# Substitutions in a minibinder against a NIL domain-containing protein

Exposed nonpolar side chains, a strand offering backbone hydrogen bonds and many charged residues lie side by side at this site, so a binder must accommodate all three. The target was a NIL domain-containing protein from candidate division NC10, and the binder was a helical protein of 70 residues. Every structure and every effect on binding described here was computed rather than measured.

Target sequence: MATRRWSLTYPSKLIKEPVLYRVAKDYKLVPNIRKARVTETTGEVLVDFSGKEEDLKKGLNYLTGLGITVKEVRE

Starting binder: QKRKPSDKEFEKLMKWAFRKVLKAAKKVGDDEDKRAQILNAYVNVSLKMDEYNEEDFKNAFKEEVEKVLQ

Predicted starting complex, target first:
């Protein structure tokens, strides 16, 4: 089990879509949103995802495949 | 066992909840931590959608948002 902190930038067309719900449900990941700037046109979310390494990798591929920009945040 | 309610009902509830997220986010202003807690409520309640009818979903979501706004 691992935790990854990702900064997600949504294309405007995806802001109203339940992307985090789908990632959590379909890949068995637990989200914990740390910071958010979400309007009807802006979607920037800092989220911790916890789960198996293989599931985190699949979730990342899903997010990037939708056109979401994902940057890993390390301290 | 089922992970999705009817597609039409689910989409309507998610859109309703997201608009409530935006309204609550305006009330908390620039507090990105509280904005994040509102989005967490949105996601976490949505993950239990298979266990809720529409009324229970709305009530659970409003309860979680009120906790953040206090």
């Amino acid at each position: 089990m691992a935790t990854r902190r990702w900064s997600l930038t949504y294309p405007s067309k995806l802001i109203k879509e339940p992307v985090l719900y789908r990632v959590a449900k379909d890949y068995k990941l637990v989200p914990n949103i740390r910071k958010a700037r979400v309007t009807e046109t802006t979607g920037e979310v800092l989220v911790d995802f916890s789960g198996k390494e293989e599931d985190l990798k699949k979730g990342l591929n899903y997010l990037t495949g939708l056109g979401i920009t994902v940057k890993e945040v390390r301290e | 066992q089922k992970r999705k309610p009817s597609d039409k009902e689910f989409e309507k509830l998610m859109k309703w909840a997201f608009r409530k997220v935006l309204k609550a986010a305006k009330k908390v202003g620039d507090d990105e931590d509280k904005r994040a807690q509102i989005l967490n409520a949105y996601v976490n309640v949505s993950l239990k959608m298979d266990e809720y009818n529409e009324e229970d979903f709305k009530n659970a979501f409003k309860e979680e948002v009120e906790k953040v706004l206090q």

Binder helix 1 initially met target I15, K16, P18, Y21 and V38 to E40. Helix 2 followed the target strand from N32 to R37 and reached the helix bearing L20, Y21, A24 and K25. Each mutant was made from and compared with the baseline, meaning the best design up to that point, and only improvements were carried forward.

## 1. N40M

Predicted binding was weaker with N40M. The asparagine, in helix 2, had hydrogen-bonded to target N32 and the backbone of I33. Methionine has no amide to make these bonds, a plausible cause, although the mutant could not be placed reliably on the target.

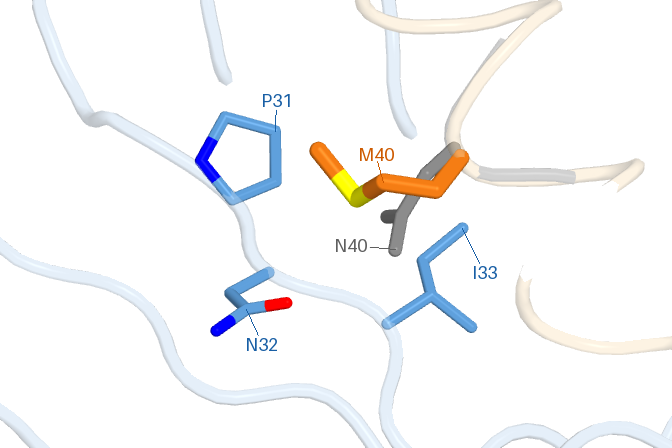
N40M near target P31, N32 and I33, with the old side chain gray, the new one orange and target residues blue. In every panel, a dashed line is a polar contact in that particular model; the text follows the consensus of the predictions, so the two can differ.

## 2. R3P/F10W/E32D

R3P/F10W/E32D left predicted binding essentially unchanged. Loop position 3 made no stable contact either way. In helix 1, tryptophan lost the phenylalanine's contact with target Y21, while in helix 2, aspartate traded contacts with target K35 and R37 for a backbone hydrogen bond to target A36. Binder V43 also left target L20.

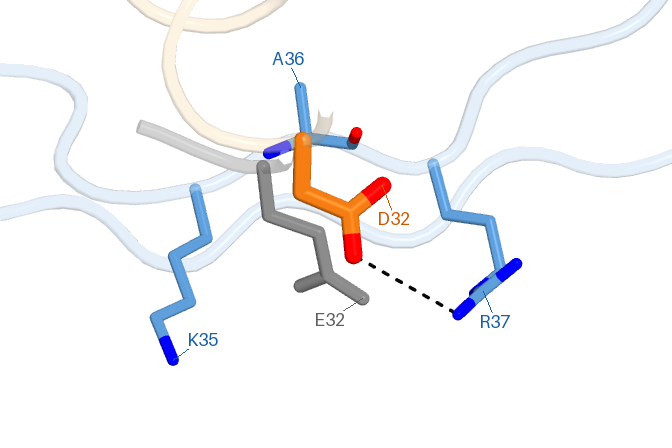
The E32D substitution with target K35, A36 and R37.

## 3. E32D

Alone, E32D was expected to bind about as well as the baseline. The shorter acid still lay against target K35, and a hydrogen bond between its backbone and that of target A36 replaced the salt bridge to R37, perhaps compensating for it.

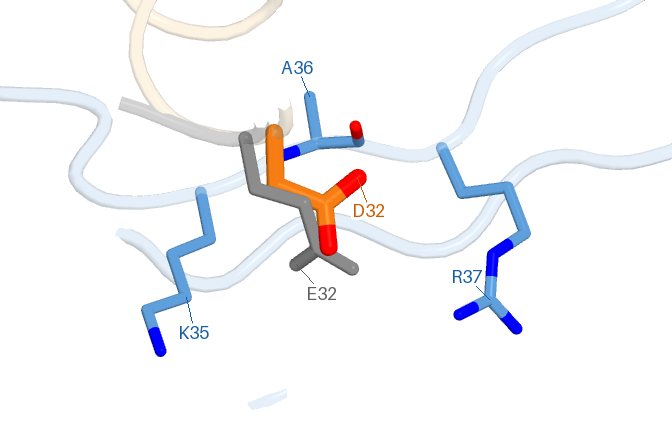
E32D beside target K35, A36 and R37.

## 4. D33E/R35G

D33E/R35G was predicted to strengthen binding and became the baseline. Both helix 2 positions only grazed the target: position 33 kept R34 but left K35, and position 35 kept A36 but left V38. Elsewhere, binder N40 lost its hydrogen bond to target N32, V43 its contact with target L20, and D50 its salt bridge to target K25. These losses do not explain the gain. Removing an arginine near a basic strand may have eased repulsion, but neither substitution was tested alone.

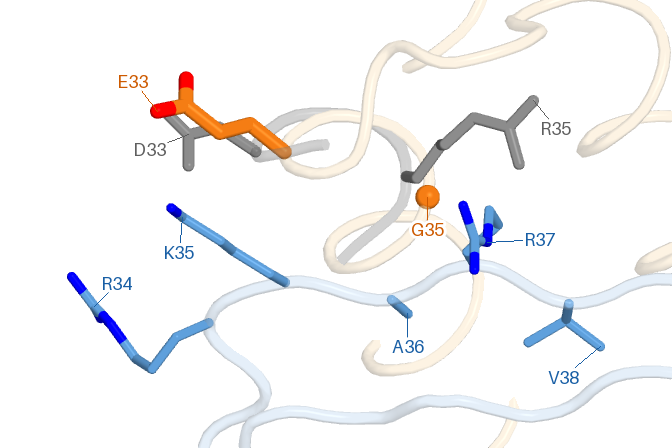
R35G and D33E with target R34, K35, A36, R37 and V38.

## 5. K12A

K12A made little difference to predicted binding. Neither residue at this helix 1 position engaged the target consistently, suggesting that the lysine was dispensable.

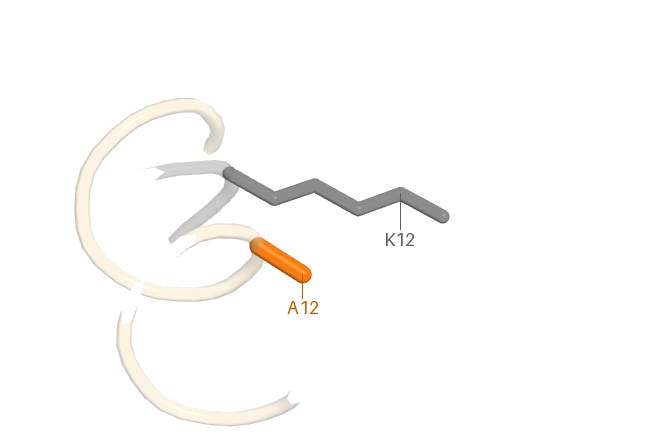
K12A, with no target residue near enough to draw.

## 6. L22F

With L22F, predicted binding stayed level. The helix 1 ring retained target V38 and E40 and exchanged T39 for I15 and K16. Binder F18 shifted from target I15 toward E17 and P18, and binder A25 reached target V38. The added bulk apparently redistributed the packing without improving it.

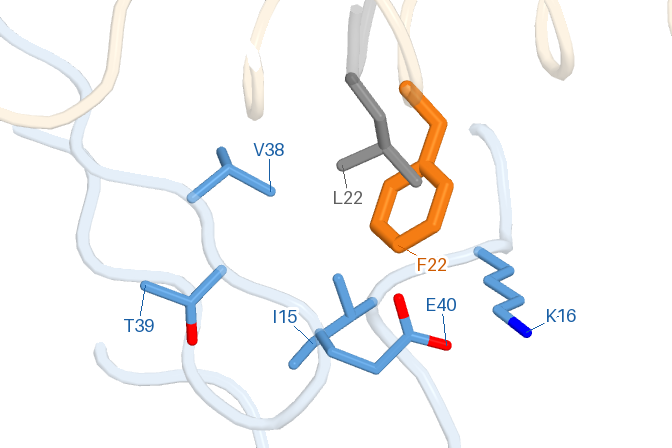
L22F among target I15, K16, V38, T39 and E40.

## 7. L39I

The L39I mutant was expected to be a comparable binder. This helix 2 side chain stayed against target I33 and moved from target A36 to V38, which binder L22 no longer contacted. Either aliphatic shape seemed acceptable.

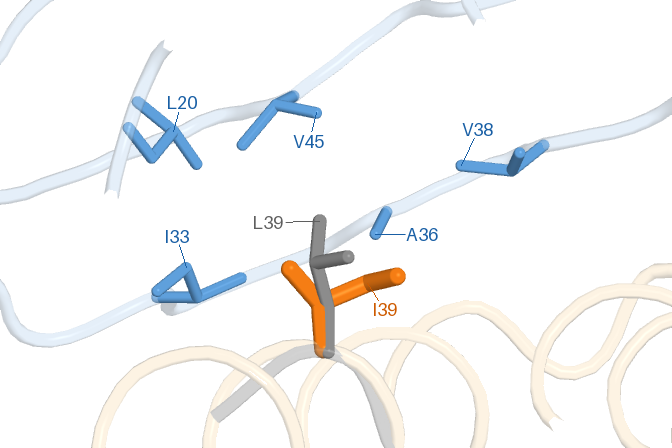
L39I with target L20, I33, A36, V38 and V45.

## 8. P5Y

Predicted binding was stronger with P5Y, which joined D33E/R35G in the baseline. Neither proline nor tyrosine in this loop made a lasting target contact, and binder L22 lost target V38. The contacts therefore left the improvement unexplained.

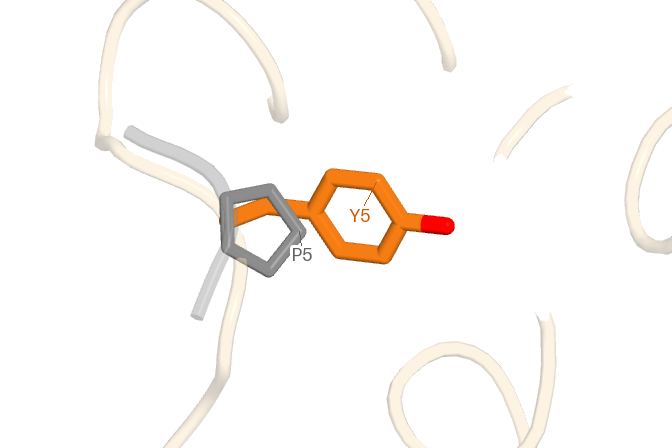
P5Y, with no target residue within drawing distance.

## 9. F10Y/L22K

F10Y/L22K was predicted to weaken binding. Tyrosine lost the contact with target Y21, and lysine merely brushed target K16, whereas leucine had rested on T39 and E40. Binder V43 gained target Y21, and binder L39 lost target V38. Because mutant 2 had tolerated a similar loss at position 10, a positive charge beside target K16 was the likelier cause, though it was not isolated.

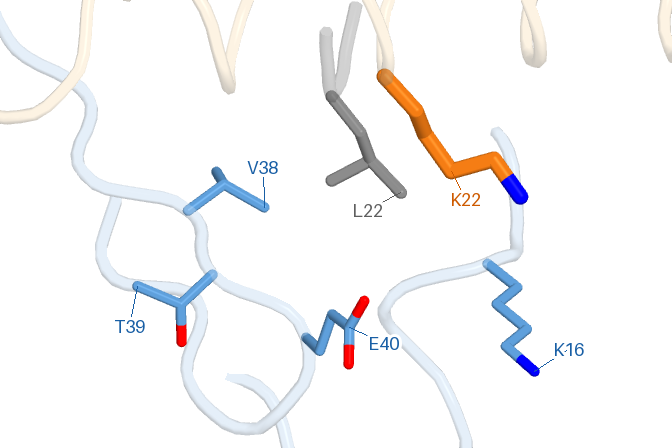
L22K near target K16, V38, T39 and E40.

## 10. E32D/L47V

E32D/L47V was expected to be a much weaker binder. Aspartate kept target K35 and the backbone bond to target A36, packing less against the latter but adding a salt bridge to R37. Late in helix 2, leucine had spanned target Y21, A24 and K25, whereas valine reached only Y21. E32D had been neutral on an earlier baseline, which pointed to valine's shorter reach.

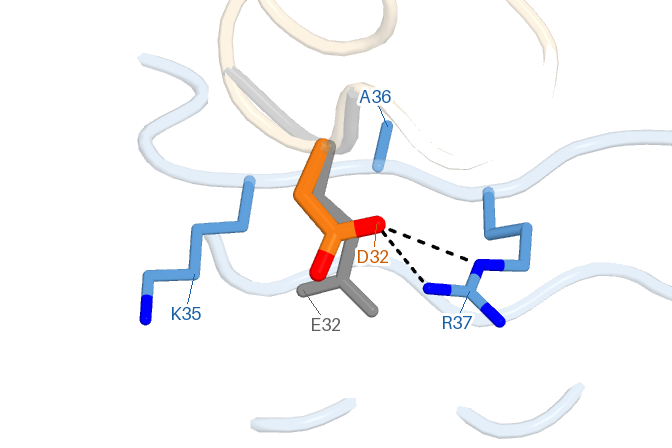
The E32D substitution facing target K35, A36 and R37.

## 11. F18M

F18M had no appreciable effect on predicted binding. The flexible helix 1 methionine kept target K16 but gave up I15. Binder L22 exchanged target T39 for K16, binder Y42 gained target P18, and binder L39 lost target V38. These changes may have balanced out.

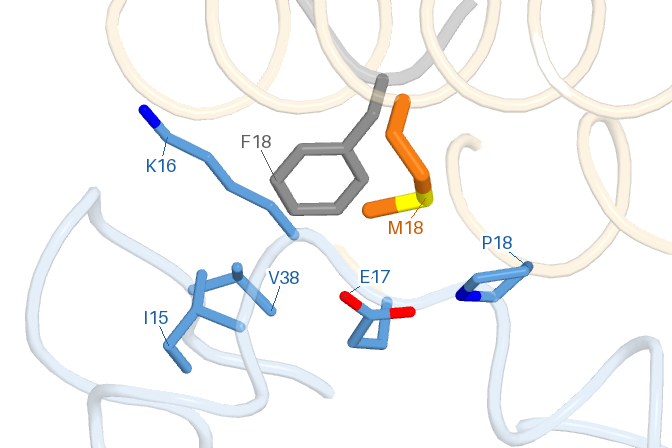
F18M with target I15, K16, E17, P18 and V38.

## 12. L47I

Predicted binding weakened with L47I. Isoleucine retained target A24 but lost Y21 and K25. Since the two residues are isomers, shape seemed to matter: isoleucine, like valine, branches next to the backbone, and both covered less of the target helix.

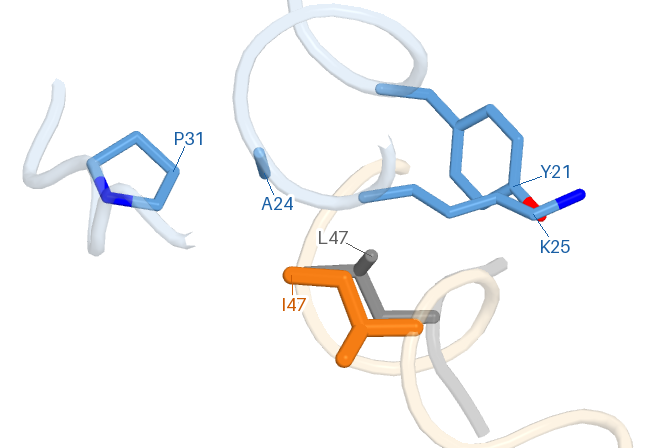
L47I beside target Y21, A24, K25 and P31.

## 13. D31N

D31N was predicted to bind much like the baseline. The loop aspartate had no persistent partner, and asparagine only skimmed target A36, so this charge appeared to matter little.

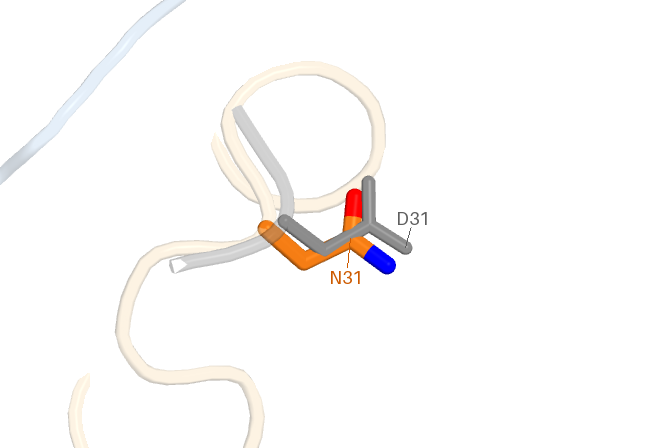
D31N, with no target residue close enough to show.

## 14. F18M/L22I/D56E

F18M/L22I/D56E was expected to be a stronger binder, and all three substitutions entered the baseline. Methionine again kept target K16 and lost I15. Isoleucine retained target T39 and E40 and added K16, while binder K15 formed a salt bridge with target E17. Position 56, in helix 3, had no stable target contact before or after. A better fit of helix 1 was plausible, but F18M alone had been neutral and no single substitution could be credited.

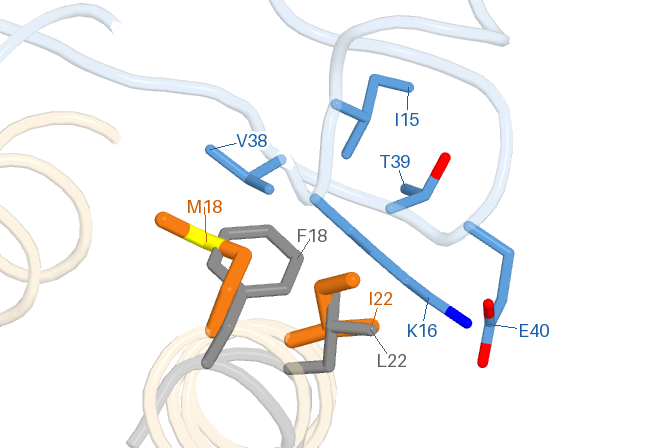
L22I and F18M with target I15, K16, V38, T39 and E40.

## 15. E32D

On this baseline, E32D again left predicted binding about the same. Aspartate kept target K35 and the backbone bond to target A36, while its packing shifted from A36 to R37. Binder D30 also gained packing and a backbone hydrogen bond with target R37, without evident benefit.

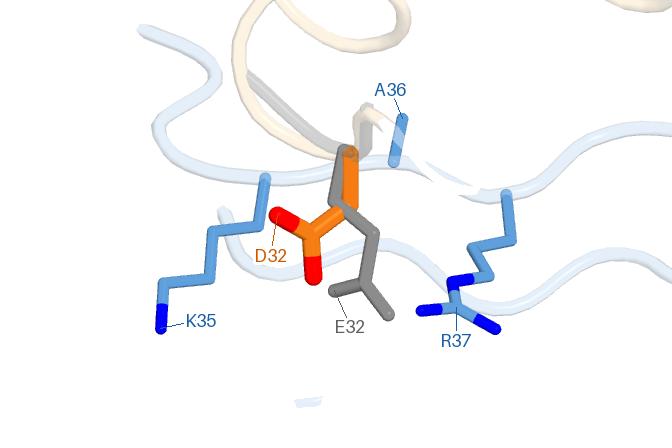
E32D alongside target K35, A36 and R37.

## 16. A60V

A60V was predicted to strengthen binding and was carried forward. Neither residue at this helix 3 position held a target contact. Valine might have improved packing within the binder, but the interface offered no explanation.

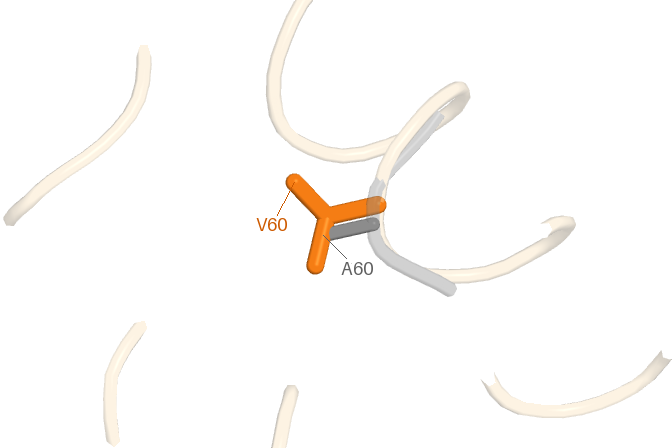
A60V, with no target residue in drawing range.

## 17. L47E

Predicted binding was far weaker with L47E. Glutamate only grazed target Y21 and lost A24 and K25, probably because a carboxylate suits this nonpolar patch poorly. Binder F10, R19 and L39 lost target P18, K16 and L20, respectively. New contacts from binder A25 and L39 to target V38 and A36, and a salt bridge from binder K26 to target E40, did not compensate.

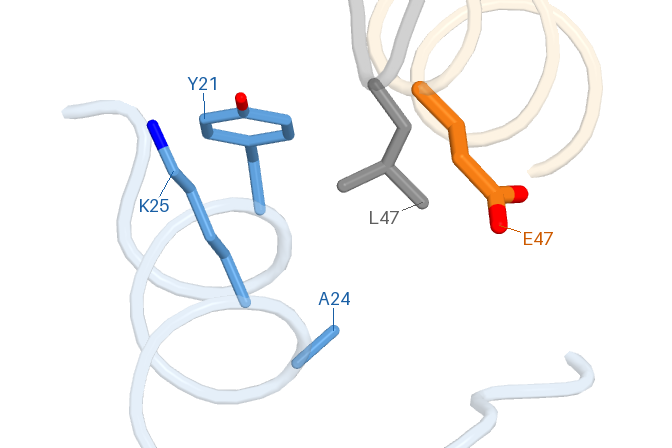
L47E facing target Y21, A24 and K25.

## 18. A36Y

The A36Y mutant was expected to be a far weaker binder. The helix 2 alanine had nestled against target I33, R34 and K35, and tyrosine yielded no dependable bound arrangement. The ring probably could not fit where helix and strand approached so closely.

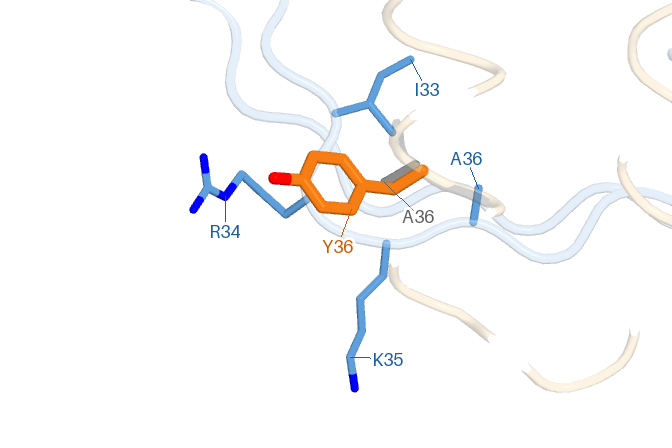
Binder A36Y with target I33, R34, K35 and A36.

## The resulting design and the target's preferences

The best design was mutant 16, carrying P5Y/F18M/L22I/D33E/R35G/D56E/A60V. Its predicted binding was far stronger than that of the starting binder, and its interface was modelled with confidence.

Final binder: QKRKYSDKEFEKLMKWAMRKVIKAAKKVGDDEEKGAQILNAYVNVSLKMDEYNEEEFKNVFKEEVEKVLQ

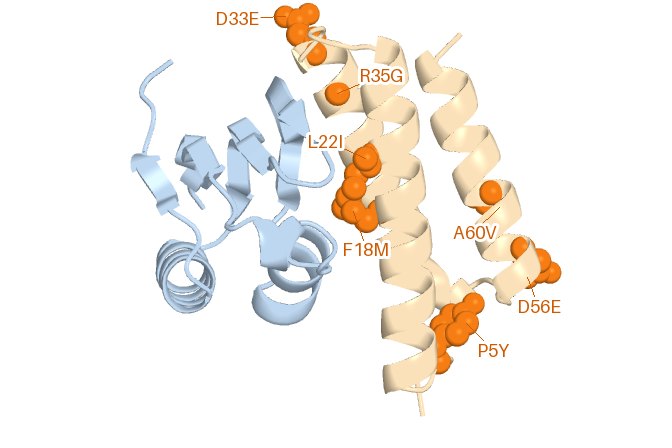
The final complex, with the target pale blue, the binder pale orange and side chains that differ from the start as orange spheres.

The predictions favored a helix 2 with a small residue at position 36, an asparagine at 40 bonding to the target I33 backbone, and a leucine at 47 spanning target Y21, A24 and K25. Position 39 accepted leucine or isoleucine, and position 32 either acid, each able to bond through its backbone to target A36. In helix 1, nonpolar F10 and M14 covered target P18 and Y21, while positions 18 and 22 accepted more than one hydrophobic side chain near target K16.

Gains also came with D33E/R35G and F18M/L22I/D56E as groups, and with P5Y and A60V outside the interface. The predictions disfavored bulk at binder position 36, methionine at 40, the F10Y/L22K pair, and β-branched or acidic residues at 47.